Q: What are the two proteins, as sequences?
The target, an HPt domain-containing protein from bacteria: MEAINNLRSLGDEGDDTFLREIITIYLEDTPLRIADLKKSFHDGDKALFTRSAHTIKGSSANVGSSRVRSIAEQIEQRSKVEPIAGLADLIKELDQAYAEASKRLASYQV
The starting binder, a nanobody: QVQLVESGGGLVQPGRSLRLSCAASGYDFGLKYSAWYRQAPGKQRELVASIVRNDLTKYADSVKGRFTISRDNGKNTVYLQMNSLKPEDTAVYYCNVALDAYWGQGTQVTVSS

A: HPt domains pass phosphoryl groups along bacterial signalling relays. Residues are numbered sequentially along each chain as shown, not by an antibody scheme. Both the structures and the outcomes discussed here come from computation, not measurement, so every statement about binding is a prediction.

Q: What does the site look like, and how does the starting binder meet it?

A: The site is mostly helical. The target offers a greasy patch (Phe18, Ile22, Ile25, Tyr26), acids beside it (Glu21, Glu28, Asp29), and a more polar stretch with Arg51, His54, Thr55, Ser59 and Asn62. In the binder, CDR1 places Phe29 against the target's Arg33 and Arg51, and Lys32 beside Asp29. CDR2 lays Val52 and Leu56 on the greasy patch, while Arg53 and Lys58 pair with acids. CDR3 brings Leu99, Asp100, Ala101 and Tyr102 to the polar stretch. Each trial changes the best design so far, and its mutations are kept only if the prediction improves.

Q: The first trial is Tyr102→Leu, in CDR3. What happens?

A: Predicted binding is essentially unchanged, so the starting design stays. Tyr102 packs against the target's His54 and hydrogen-bonds to Thr55; Leu102 only grazes His54. Asp100 and Ala101 also lose their hydrogen bonds to Asn62 and His54, while Leu99 gains a backbone one with Ser59. That gain may offset part of the loss, though the contacts alone don't settle it.

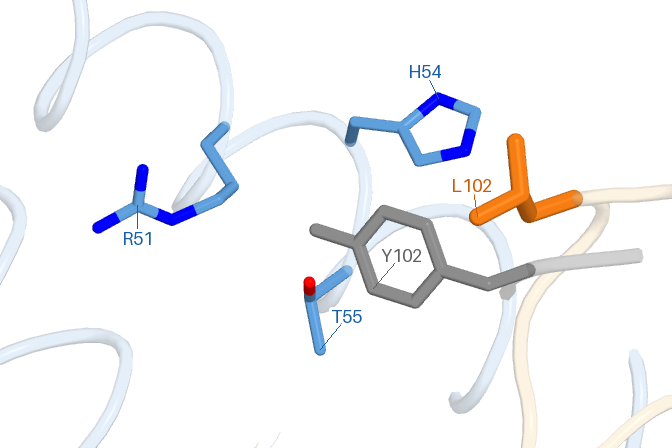
Close-up of Tyr102→Leu, with the old side chain gray, the new one orange and the target's Arg51, His54 and Thr55 blue. Each close-up shows one of several predicted models, with close polar atoms joined by dashes; the discussion ignores those that don't recur across predictions.

Q: Next is Asn54→Thr, in CDR2.

A: This one is predicted to bind worse, and it is not kept. Asn54 makes only a marginal contact with the target's Glu21, and the model cannot place Thr54 reliably. So slight a contact doesn't explain the drop.

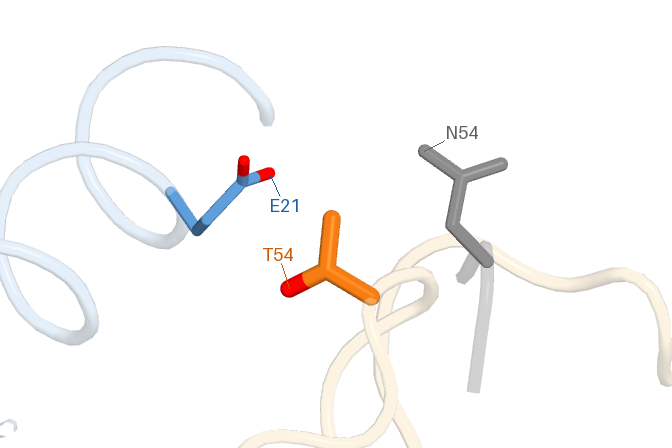
Close-up of Asn54→Thr beside the target's Glu21.

Q: Then a pair: Lys58→Ser/Ala101→Thr, in CDR2 and CDR3.

A: Predicted affinity decreases, and the best design so far stands. Lys58 packs on the target's Gly11 and Phe18 and forms a salt bridge with Asp15; Ala101 hydrogen-bonds to His54 through its backbone. Neither replacement has a dependable position in the model. Serine is short and uncharged, so losing the charge pairing plausibly hurts, but the trial cannot separate the two mutations.

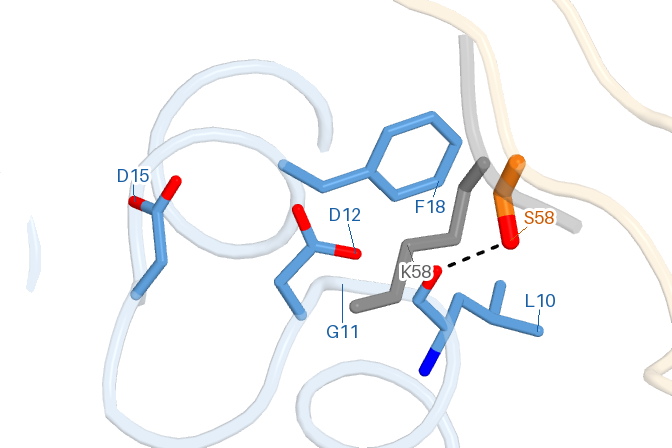
Close-up of Lys58→Ser with the target's Leu10, Gly11, Asp12, Asp15 and Phe18.

Q: What about Phe29→Leu/Lys58→Asn, joining CDR1 and CDR2?

A: The pair underperforms the best design so far in silico and is dropped. Phe29 lies against the target's Arg33 and Arg51, and Lys58 holds its place by Gly11, Phe18 and Asp15. Both new side chains are poorly defined. Leucine lacks an aromatic ring and asparagine lacks a charge; either loss could contribute.

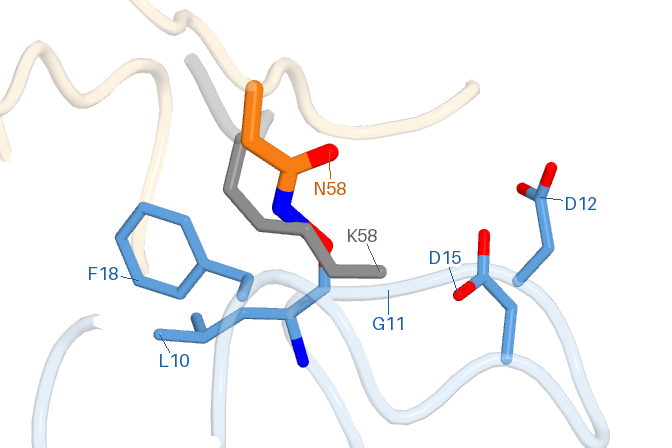
Close-up of Lys58→Asn with the target's Leu10, Gly11, Asp12, Asp15 and Phe18.

Q: Lys32→Arg, in CDR1, keeps the positive charge. How does it fare?

A: Predicted affinity is lower, so Lys32 remains. It packs on the target's Ile25 and Asp29 and forms a salt bridge with Asp29, whereas Arg32 has no well-determined placement. Since the charge is the same, arginine's larger head group may suit this spot less well.

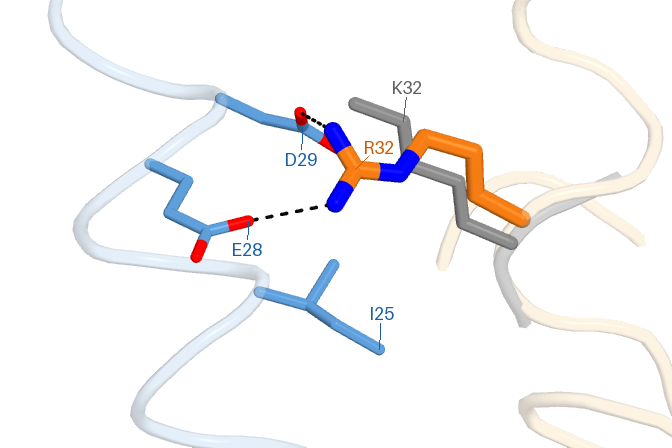
Close-up of Lys32→Arg with the target's Ile25, Glu28 and Asp29.

Q: Asp28→Ser, also in CDR1?

A: Predicted binding holds level, and the best design so far is not replaced. Asp28 makes only a faint contact with the target's Arg51, and Ser28 makes no lasting one. With so little contact at the outset, there is probably little to lose.

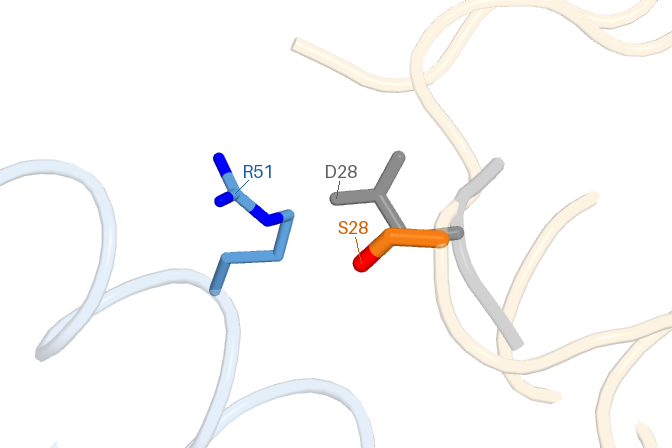
Close-up of Asp28→Ser near the target's Arg51.

Q: Now Asp28→Glu/Tyr33→Val, both in CDR1.

A: No real change is predicted, and neither mutation is carried forward. Glu28 gains a salt bridge with the target's Arg51, and Val33 touches Ile25 as well as the Ile22 that Tyr33 already covers. Elsewhere, Leu56 picks up Glu21, but Val52 loses Ile25 and Asp100 loses its hydrogen bond to Asn62. These gains and losses may roughly cancel.

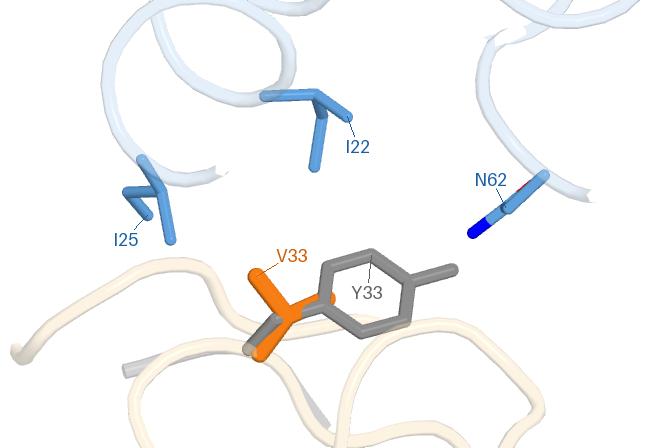
Close-up of Tyr33→Val with the target's Ile22, Ile25 and Asn62.

Q: Arg53→Tyr, in CDR2?

A: Predicted affinity falls sharply, so Arg53 stays. It packs on the target's Glu21 and Ile25 and forms salt bridges with Glu21 and Glu28. The position of Tyr53 is uncertain. A likely problem is a bulky, uncharged ring set among acids.

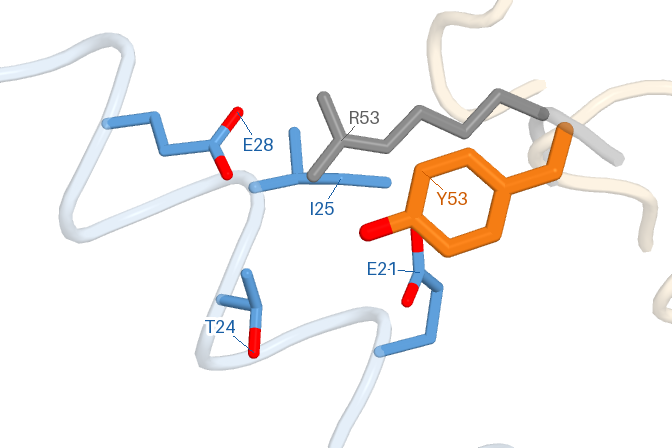
Close-up of Arg53→Tyr, the variant laid onto the earlier design's pose, with the target's Glu21, Thr24, Ile25 and Glu28.

Q: A triple comes next: Arg53→Ile/Tyr59→Asn/Tyr102→Gln, across CDR2 and CDR3.

A: The triple is predicted to bind worse and goes no further. Arg53 brings its salt bridges to the target's Glu21 and Glu28, and Tyr102 its packing on His54 and hydrogen bond to Thr55; Tyr59 has no stable target contact. None of the three replacements is placed with confidence. Losing charge at 53 and aromaticity at 102 could both matter, but their shares are unknown.

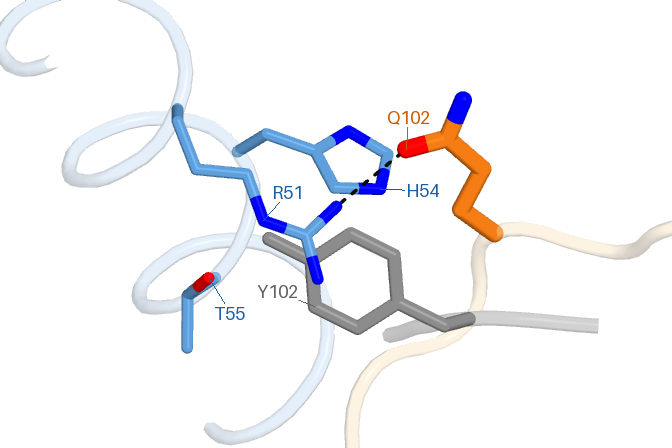
Close-up of Tyr102→Gln with the target's Arg51, His54 and Thr55.

Q: Val52→Phe/Leu99→Trp puts larger side chains in CDR2 and CDR3. The result?

A: Predicted binding is greatly reduced, and the best design so far is untouched. Val52 nestles among the target's Phe18, Glu21, Ile22 and Ile25; Leu99 meets Ile22, Tyr26, Ser59 and Asn62. The model is unsure of both aromatic replacements. Excess bulk in these close-packed places is a reasonable suspicion, with no way to divide the blame.

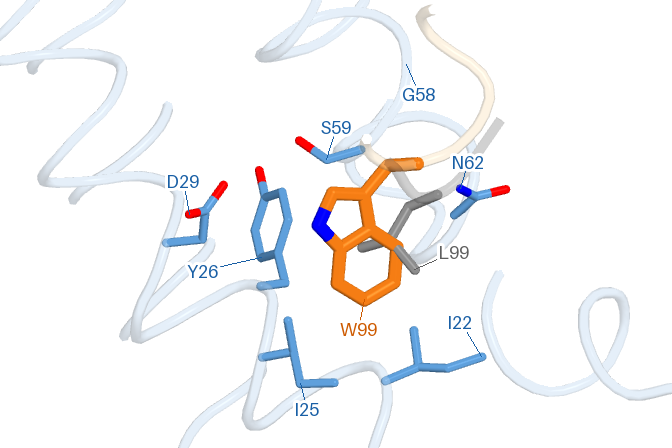
Close-up of Leu99→Trp with the target's Ile22, Ile25, Tyr26, Asp29, Gly58, Ser59 and Asn62.

Q: And Ala101→Arg/Tyr102→Phe, neighbours in CDR3?

A: It underperforms in silico, leaving the best design so far in place. Ala101 gives a backbone hydrogen bond to the target's His54, and Tyr102 packs there while hydrogen-bonding to Thr55. Both new residues are modelled without certainty. Phenylalanine lacks the hydroxyl and arginine adds bulk and charge, so either might be at fault.

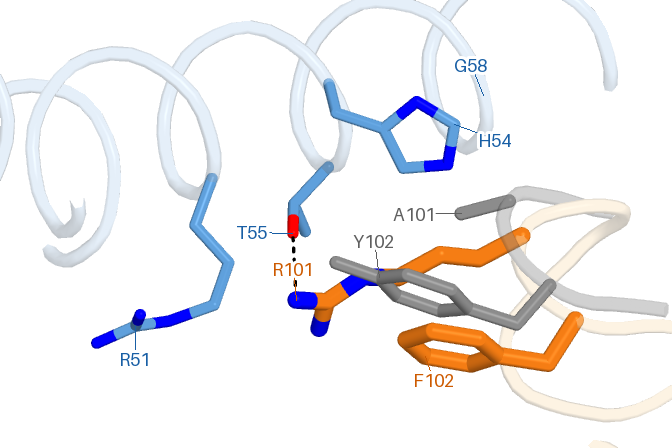
Close-up of Ala101→Arg/Tyr102→Phe with the target's Arg51, His54, Thr55 and Gly58.

Q: Phe29→Gln/Lys58→His/Leu99→Val touches all three CDRs. What then?

A: Predicted affinity is far lower, and all three are discarded. The design had Phe29 on the target's Arg33 and Arg51, Lys58 paired with Asp15, and Leu99 against Ile22, Tyr26, Ser59 and Asn62. No replacement settles into a trustworthy position. Valine's smaller side chain may fill less of the greasy patch, but the other two mutations could be equally responsible.

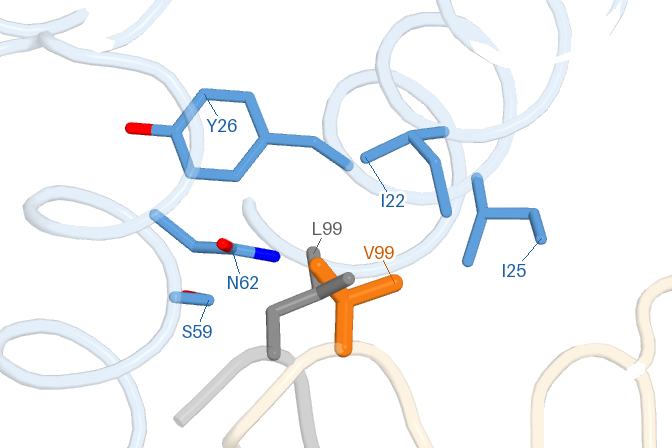
Close-up of Leu99→Val with the target's Ile22, Ile25, Tyr26, Ser59 and Asn62.

Q: Another triple: Lys32→Ile/Val52→Arg/Leu99→Tyr.

A: Again the predicted loss is large, and nothing is kept. Lys32 has its salt bridge with the target's Asp29, Val52 sits on Phe18, Glu21, Ile22 and Ile25, and Leu99 covers Ile22 and Tyr26. All three new side chains lack a clear pose. The set removes a charge facing an acid and puts one on a greasy patch, a plausible but unseparated cause.

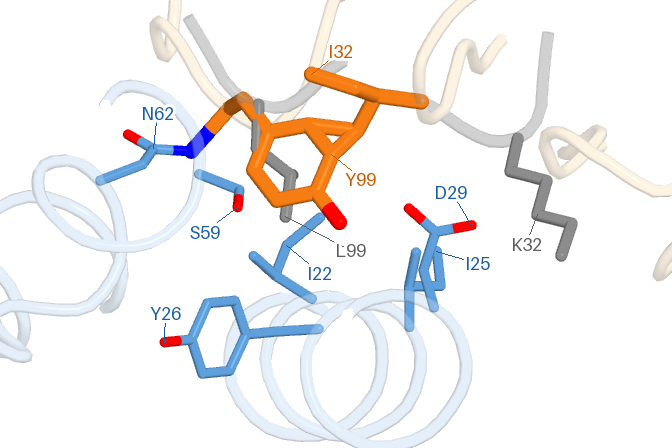
Close-up of Leu99→Tyr/Lys32→Ile with the target's Ile22, Ile25, Tyr26, Asp29, Ser59 and Asn62.

Q: Asp28→Trp/Leu56→Ile/Tyr102→Phe?

A: Predicted affinity is lower, so the starting design is still the best so far. Asp28 hardly meets the target's Arg51, Leu56 packs on Thr17 and Phe18, and Tyr102 serves His54 and Thr55. The replacements are all ill-defined in the model. Phe102 cannot make a side-chain hydrogen bond, which may contribute, but the trial isolates nothing.

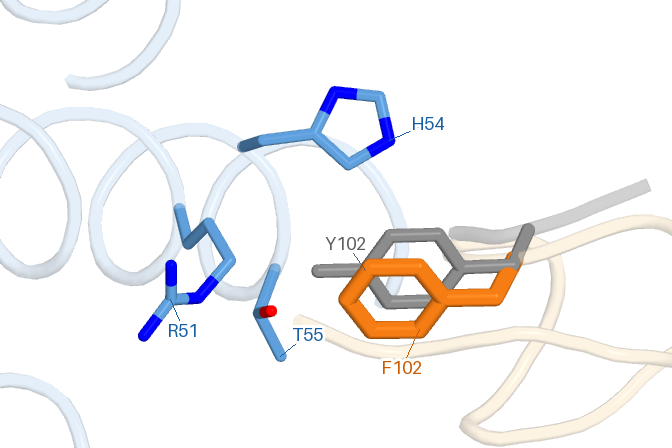
Close-up of Tyr102→Phe with the target's Arg51, His54 and Thr55.

Q: Tyr102→Trp, on its own?

A: Predicted binding is improved, and Trp102 enters the best design so far. It keeps the packing on the target's His54 and the hydrogen bond to Thr55, and adds packing on Arg51. The larger aromatic surface probably accounts for the extra contact.

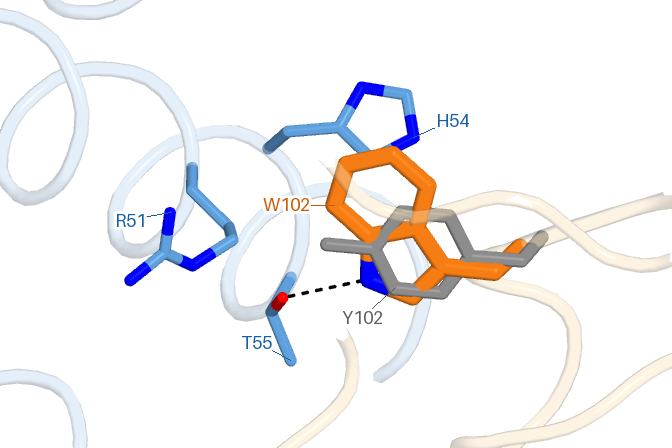
Close-up of Tyr102→Trp with the target's Arg51, His54 and Thr55.

Q: With Trp102 in place, what does Arg53→Ser/Leu99→Ile do?

A: The pair outperforms the previous best in silico, and both mutations are carried forward. Ser53 gives up the salt bridges to the target's Glu21 and Glu28 and makes no steady contact. Ile99 keeps Ile22, Tyr26 and Ser59, adds Val63, and hydrogen-bonds to Asn62 through its backbone. Phe29 gains Leu48 and Ser52, and Ser50 gains Phe18, while Lys32 loses packing on Asp29 and Asp100 its hydrogen bond to Asn62. The new greasy contacts may outweigh the lost charge pairs, though credit cannot be split.

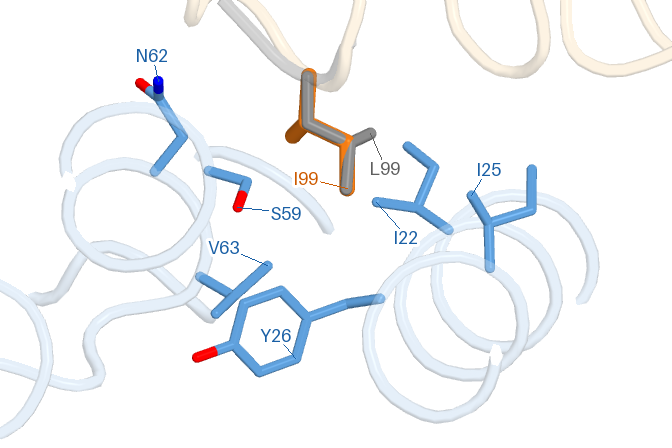
Close-up of Leu99→Ile with the target's Ile22, Ile25, Tyr26, Ser59, Asn62 and Val63.

Q: Building on that, Phe29→Trp/Ser50→Thr/Asp100→Gly?

A: Predicted affinity increases strongly, and this becomes the best design so far. Trp29 retains the target's Arg33, Arg51 and Thr55 and gains a hydrogen bond to Asp36, though it leaves Leu48 and Ser52. Thr50 still packs on Phe18; Gly100 only skims Asn62. Lys32 now also pairs with Glu28 and packs on Asp29 again, and Ile99 reaches Ile25, while Asp28 loses a salt bridge with Arg51. Tryptophan's large, partly polar ring system may help, but the three mutations are not tested apart.

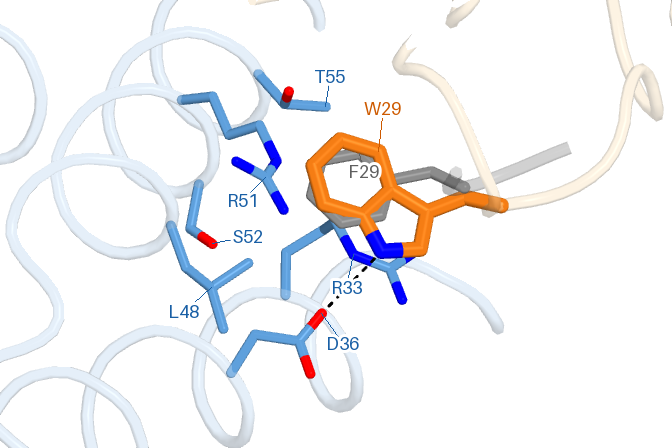
Close-up of Phe29→Trp with the target's Arg33, Asp36, Leu48, Arg51, Ser52 and Thr55.

Q: Which design is the overall best, and how far has it come?

A: It is the one from that last trial, carrying Phe29→Trp, Ser50→Thr, Arg53→Ser, Leu99→Ile, Asp100→Gly and Tyr102→Trp. It is predicted to bind far better than the starting design.
The best design's sequence: QVQLVESGGGLVQPGRSLRLSCAASGYDWGLKYSAWYRQAPGKQRELVATIVSNDLTKYADSVKGRFTISRDNGKNTVYLQMNSLKPEDTAVYYCNVAIGAWWGQGTQVTVSS

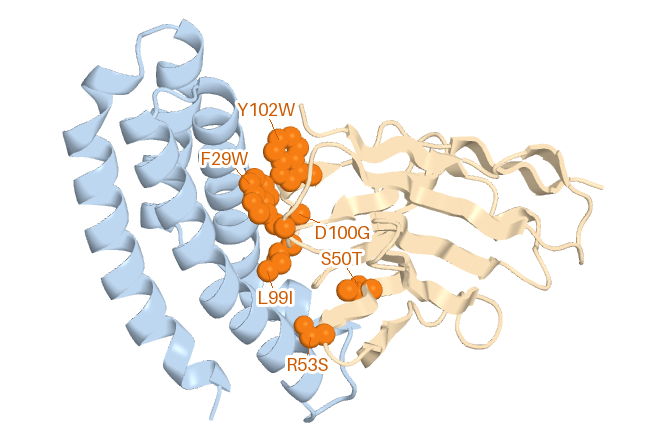
The whole final complex, target pale blue and binder pale orange, with the side chains that differ from the start as orange spheres.

Q: What, then, does this target want from a binder?

A: The predictions favor a broad aromatic at 102 that can also hydrogen-bond: tryptophan, tested alone, beats tyrosine beside the target's Arg51, His54 and Thr55. Leucine holds level there, while phenylalanine and glutamine appear only in losing combinations. Position 29 seems to suit tryptophan too, near Arg33, Arg51 and Asp36, though that gain is shared with other mutations.

On the greasy patch, a mid-sized aliphatic fits best: isoleucine at 99 and valine at 52. Trials with valine, tryptophan or tyrosine at 99, or phenylalanine or arginine at 52, all do much worse, always in company. Lysine is favored at 32, facing Glu28 and Asp29, where even arginine alone is worse. Lysine also looks worth keeping at 58, near Asp12 and Phe18, since every trial replacing it loses, again in combination.

Position 53 is a caution. Tyrosine alone is strongly disfavored, yet serine sits in the best design, so the salt bridges of Arg53 are not indispensable. Position 28 tolerates serine, and its contacts matter little. Best avoided are bulky or charged side chains forced into the greasy patch, and the loss of lysines that face acids.